The starting design is a 73-residue helical minibinder that sits against a CRM domain-containing protein from an Opitutae bacterium.

Target sequence: MIPSTGKERRTLKSMAKVRTVDIKIGKKGLTENAIKEIKIVLERDKMIKVAFSQEKIKRAELVKTLEDSLNSTLIELVGKTATFVI

Starting binder: GPSLDELVRELRRRVRQASGASPADKRRILRIFRESLDNPILLEILASAIRRRFPDNRSIQRLMRRIVRRVRQ

A model of the two together, with the target as the first chain:
Amino acid sequence: MIPSTGKERRTLKSMAKVRTVDIKIGKKGLTENAIKEIKIVLERDKMIKVAFSQEKIKRAELVKTLEDSLNSTLIELVGKTATFVI
Amino acid sequence: GPSLDELVRELRRRVRQASGASPADKRRILRIFRESLDNPILLEILASAIRRRFPDNRSIQRLMRRIVRRVRQ
């Protein structure tokens, strides 16, 4: 989904705040297995929280890749942890 | 059968009574629930969050599914 109102975005951020991390992305980055696992969680839950080990520039690249390859939307990025919805 | 309002009141009551969640978590969940009632997509996301938060509380999970179905009609 793409949030269409400020209320929807705020509600999604509140949900993200209470969600625990689903997967950690290690030094190998977005491996085929990591992408498969992320897709499974997104299809099941419509939301996923991902923790990255990478530095800011690389982390931003991986976030963009997840948005594009899984047709997902970034709701919140806090530190090294990002939440996506579909 | 019960109205949407009755289902919502019952869900709120069961969340307040649930074990294993802090009062702060319960307040947050109930606020999110109130904010999601007019949007079935948000309610589906919340339903998945409730399954994760209360994995052994089948009554809360069933009520949430009934509410989602009623709102989608």

The binder uses helices 2 and 3 and the loop between them. Its Ile32, Leu42 and Ile45 cover a patch around target Leu12, Met15 and Met47, while its Arg51 and Arg52 form salt bridges with target Asp45 and Asp22, respectively. All structures and binding effects here are computed, not measured.

## Variant 1: Ile41 to Tyr

In the predictions, Ile41 to Tyr appears to boost binding. Isoleucine at this helix 3 position rests against target Met1. Tyrosine keeps that contact and also reaches target Ile86, packing against it and hydrogen bonding to its backbone. The longer, hydroxyl-tipped side chain probably accounts for the gain, and this becomes the running best.

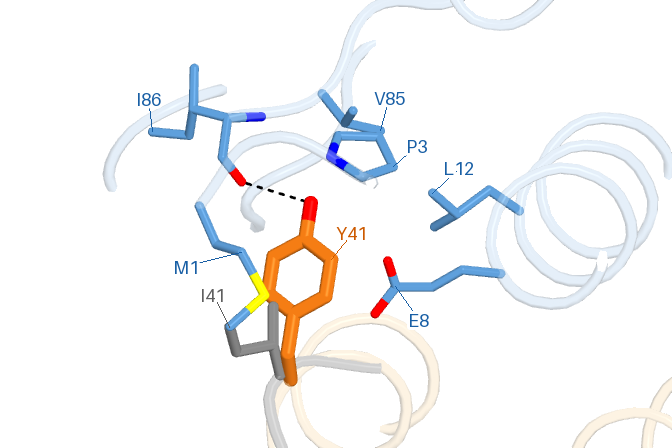
Ile41 (gray) to Tyr (orange), with target residues including Met1 and Ile86 in blue. These views use one predicted model apiece and draw its polar contacts as dashes; the description keeps to bonds found in a majority of the models.

## Variant 2: Leu42 to His

Leu42 to His is expected to lower affinity. Leucine nestles among target Glu8, Thr11, Leu12 and Met15. Histidine loses Leu12, and the hydrogen bond from binder Asn39 to target Glu8 goes too, although binder Ile32 picks up target Val18. A polar ring seems a poor match for this greasy spot, so leucine stays.

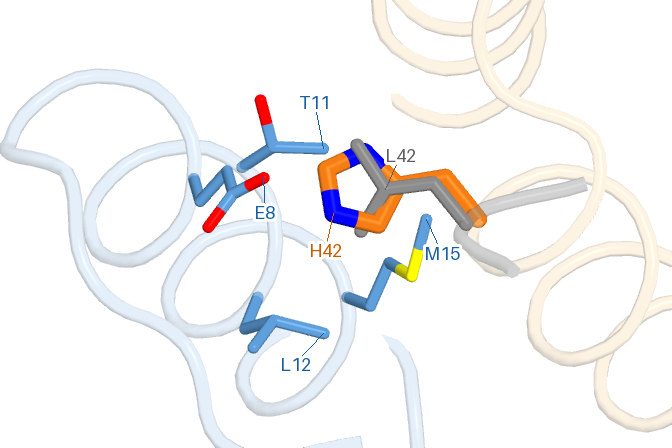
Leu42 to His beside target Glu8, Thr11, Leu12 and Met15.

## Variant 3: Glu44 to Arg

Modelling suggests that Glu44 to Arg leaves recognition of the target about the same. The binder's glutamate only grazes target Lys46. Arginine packs against that lysine but brings positive charges together, so the effects may cancel. The mutation is not kept.

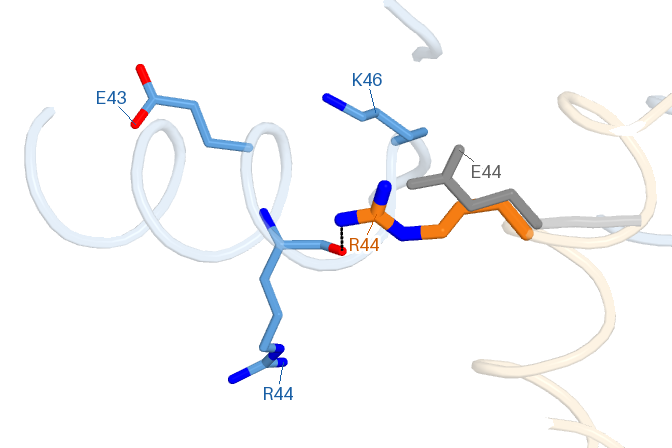
Binder Glu44 to Arg near target Glu43, Arg44 and Lys46.

## Variant 4: Arg52 to Glu

Arg52 to Glu is a neutral change for predicted binding. Arginine pairs with target Asp22 but sits near positive Arg19 and Arg44. Glutamate pairs with target Arg19 instead, but sits near negative Asp22 and Asp45. Both hydrogen bond to target Thr20, and binder Ser48 gains a bond to target Arg19. On this mixed surface, reversing the charge apparently trades one repulsion for another. The running best is unchanged.

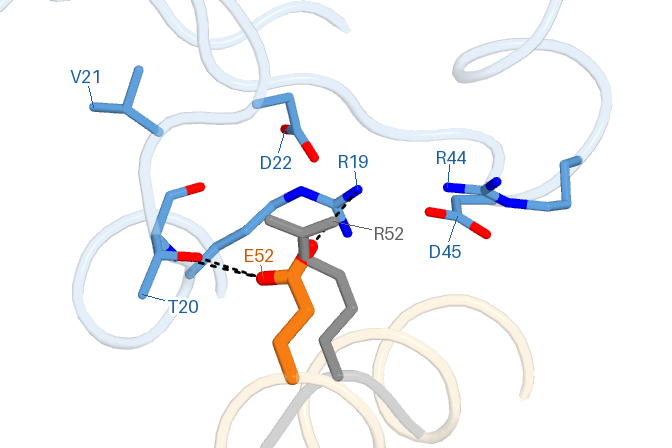
Arg52 to Glu among target Arg19, Thr20, Asp22, Arg44 and Asp45.

## Variant 5: Ser48 to Thr

Ser48 to Thr appears to strengthen modelled binding. Both residues lie against target Asp45 and hydrogen bond to its backbone, so the contacts don't explain the gain. The extra methyl group might steady the hydroxyl, but that is a guess. Thr48 joins Tyr41 in the running best.

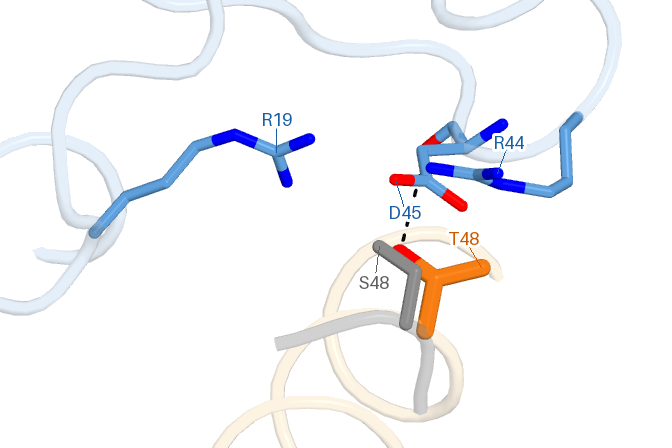
Ser48 to Thr near target Arg19, Arg44 and Asp45.

## Variant 6: Arg28 to Gln and Tyr41 to Ile

Together, Arg28 to Gln and Tyr41 to Ile are expected to lower affinity sharply. On helix 2, arginine lies against target Lys17 and Val18, whereas glutamine only brushes Ser14 and Val18. Ile41 gives up both the packing and the hydrogen bond with target Ile86. This variant alone cannot divide the blame, and neither mutation is kept.

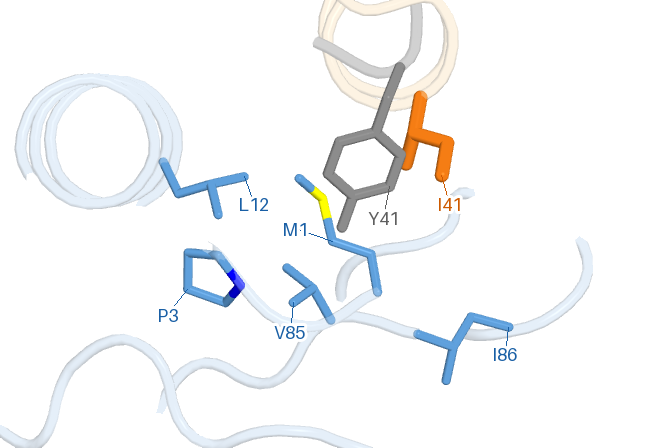
Tyr41 to Ile near target Met1, Leu12 and Ile86.

## Variant 7: Tyr41 to Arg

The model suggests that Tyr41 to Arg hinders recognition. Arginine still touches target Met1 but loses tyrosine's hold on target Ile86. Length alone seems unable to replace a rigid ring that positions a hydroxyl, so tyrosine stays.

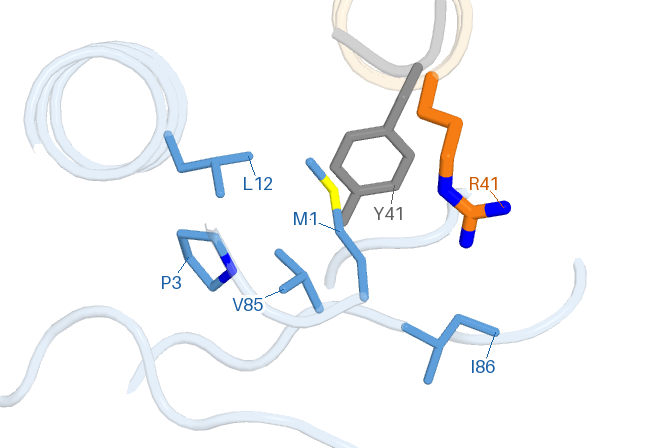
Tyr41 to Arg near target Met1, Val85 and Ile86.

## Variant 8: Tyr41 to Ile

On its own, Tyr41 to Ile is a large setback for predicted binding. The interactions with target Ile86 vanish again, and a new contact between binder Leu42 and target Met1 does not compensate. This reversion could account for variant 6, leaving the effect of Gln28 unknown. Tyr41 is retained.

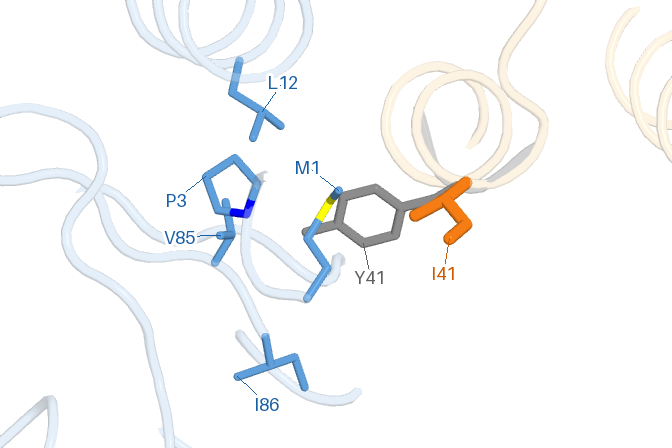
Tyr41 to Ile with target Met1, Pro3, Leu12, Val85 and Ile86.

## Variant 9: Asn39 to Asp

Asn39 to Asp appears neutral in the predictions. This loop residue trades its hydrogen bond to target Glu8 for packing against it, with like charges close together. Binder Glu35 meanwhile gains a backbone hydrogen bond with target Lys7, which may offset the cost. The mutation is not carried forward.

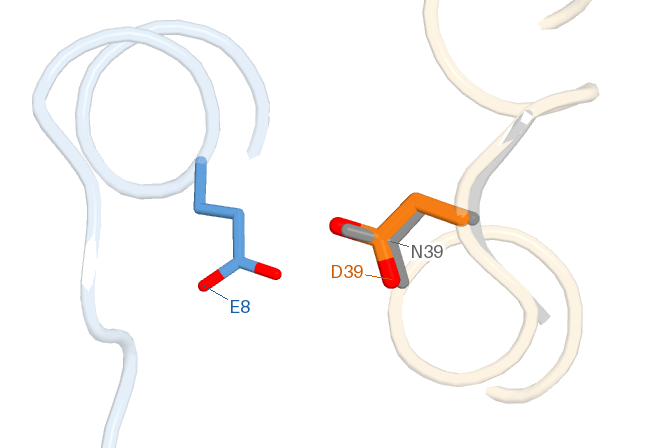
Asn39 to Asp beside target Glu8.

## Variant 10: Ala49 to Ile

Ala49 to Ile is expected to raise affinity. Alanine makes no lasting contact, while isoleucine reaches from helix 3 to target Met15, Val18 and Arg19, probably filling unused space with hydrophobic bulk. Nearby, binder Arg52 stops packing against target Arg19, but new hydrogen bonds link binder Thr48 to that arginine, Arg52 to the target's Val21 backbone, and Arg53 to its Val18 backbone. Ile49 enters the running best.

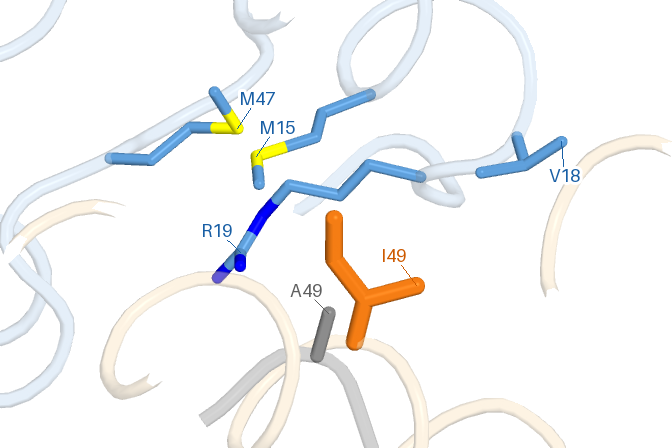
Ala49 to Ile among target Met15, Val18, Arg19 and Met47.

## Variant 11: Leu42 to Asp and Arg53 to Leu

Modelling suggests that Leu42 to Asp with Arg53 to Leu severely hinders recognition. Asp42 retains only target Met15 from leucine's contacts, and Leu53 touches target Val18 without bonding to its backbone. Hydrogen bonds from binder Glu35 and Asn39 to target Thr11 and Glu8 also disappear. Burying a charge at position 42 is a plausible cause, consistent with the histidine result, but it isn't isolated. Both mutations are dropped.

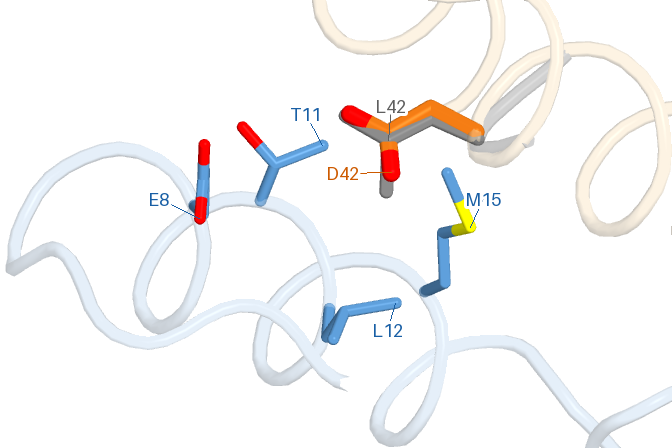
Leu42 to Asp beside target Glu8, Thr11, Leu12 and Met15.

## Variant 12: Ile45 to Phe and Arg52 to Glu

Introduced together, Ile45 to Phe and Arg52 to Glu are a major setback for computed binding. Phenylalanine keeps target Met15, Lys46 and Met47 and adds Leu12 and Val85, but binder Tyr41 loses target Leu12 and Ile86. Glu52 again pairs with target Arg19 while sitting near Asp22. Since that mutation is neutral in an earlier background, the bulky ring may be displacing Tyr41, though the pair cannot prove it. Neither is kept.

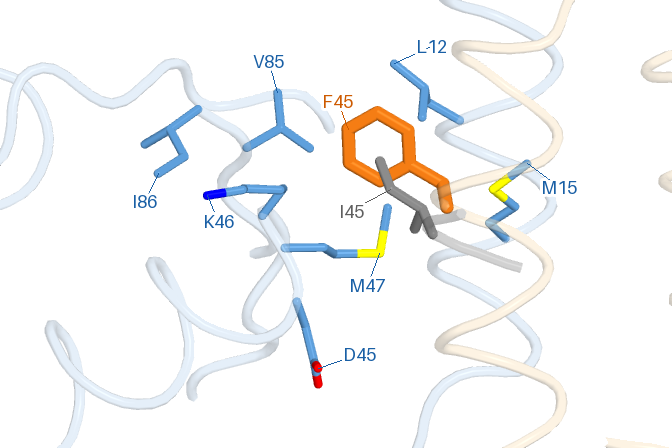
Ile45 to Phe among target Leu12, Met15, Lys46, Met47 and Val85.

## Variant 13: Arg72 to Ala

Arg72 to Ala appears neutral for modelled binding. Neither side chain makes sustained contact with the target from helix 4, which likely explains the indifference. Arg72 stays.

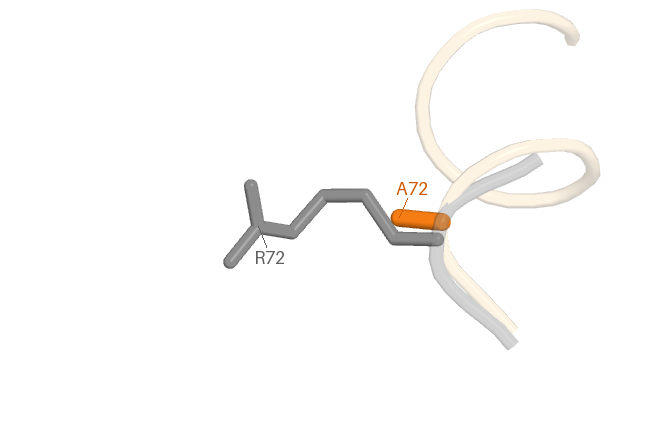
Arg72 to Ala, with no target residue close enough to show.

## Variant 14: Asn39 to Ser and Arg52 to Gln

Asn39 to Ser with Arg52 to Gln is expected to raise affinity. Ser39 lets go of target Glu8, and binder Tyr41 loses contact with target Leu12. Gln52 gives up the salt bridge to target Asp22 and the bond to Val21, but packs against Arg19 and Thr20 and hydrogen bonds to Asp22 and to Thr20's side chain and backbone. A neutral amide may suit this patch by bonding without repelling target Arg19 and Arg44. Neither mutation is tested alone, and both enter the running best.

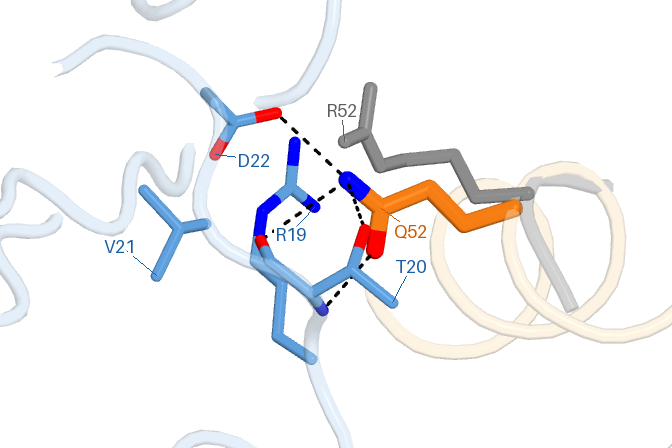
Arg52 to Gln beside target Arg19, Thr20, Val21 and Asp22.

## Variant 15: Glu35 to Lys

The model suggests that Glu35 to Lys has little effect on recognition. This helix 2 position loses its hydrogen bond to target Thr11, with lysine only skimming Lys7 and Thr11. Binder Tyr41 gains contact with target Glu8 and Leu12, possibly compensating. Glu35 stays.

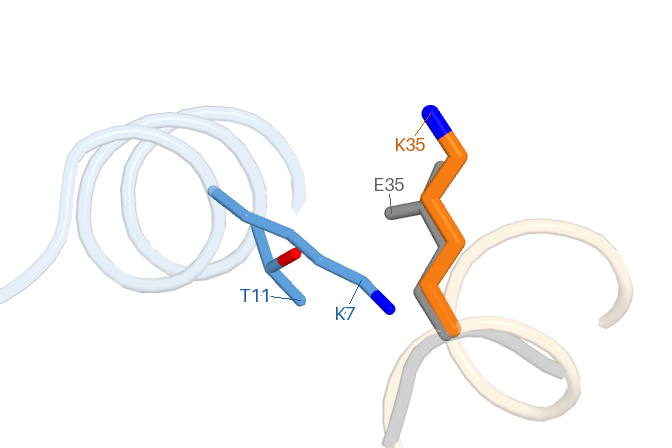
Glu35 to Lys near target Lys7 and Thr11.

## Variant 16: Glu35 to Asn

Glu35 to Asn is a neutral change for predicted binding. Asparagine leans on target Lys7 instead of bonding to Thr11, while binder Arg28 gains a hydrogen bond to target Ser14. The Thr11 bond again looks replaceable, and the running best is unchanged.

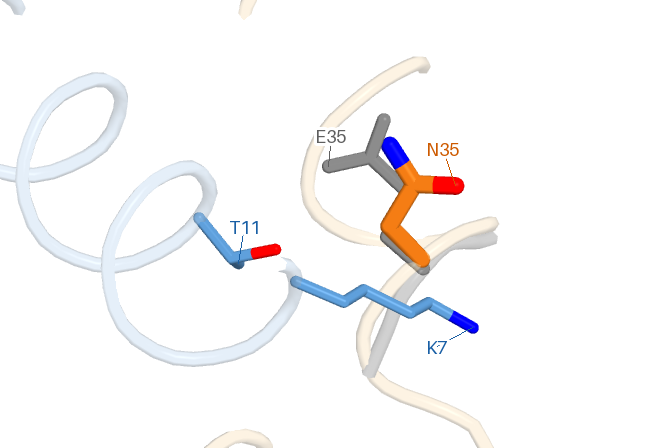
Glu35 to Asn near target Lys7 and Thr11.

## The final design and what the target wants

The overall best is variant 14, which carries Ser39, Tyr41, Thr48, Ile49 and Gln52. It is predicted to bind far better than the start, with a confidently modelled interface.

Final binder: GPSLDELVRELRRRVRQASGASPADKRRILRIFRESLDSPYLLEILATIIRQRFPDNRSIQRLMRRIVRRVRQ

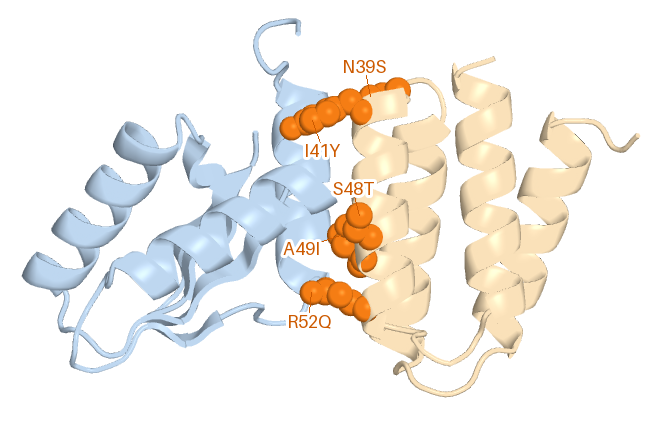
The final complex, with the target pale blue, the binder pale orange and side chains that differ from the start as orange spheres.

The predictions favor an interface carried by binder helix 3. They prefer tyrosine at 41, spanning target Met1 and Ile86 and bonding to the latter's backbone, and aliphatic side chains around target Met15: leucine at 42 and isoleucine at 45 and 49. From helix 2, Asp25, Arg28, Ile29 and Ile32 add packing along the target's Ser14 to Val18 stretch.

Against the mixed charges of target Arg19, Asp22 and Asp45, the favored design uses uncharged hydrogen bonders, Thr48 and Gln52, though the evidence for Gln52 is shared with Ser39. Binder Arg51 keeps its salt bridge to target Asp45, and Arg53 bonds to the target's Val18 backbone. Binder positions 35, 39, 44 and 72 tolerate the substitutions tried.

The predictions argue against isoleucine or arginine at 41, polar or charged residues at 42 and, less certainly, an aromatic ring at 45. Extra bulk seems to pay where it fills a gap without costing a neighbor its contacts.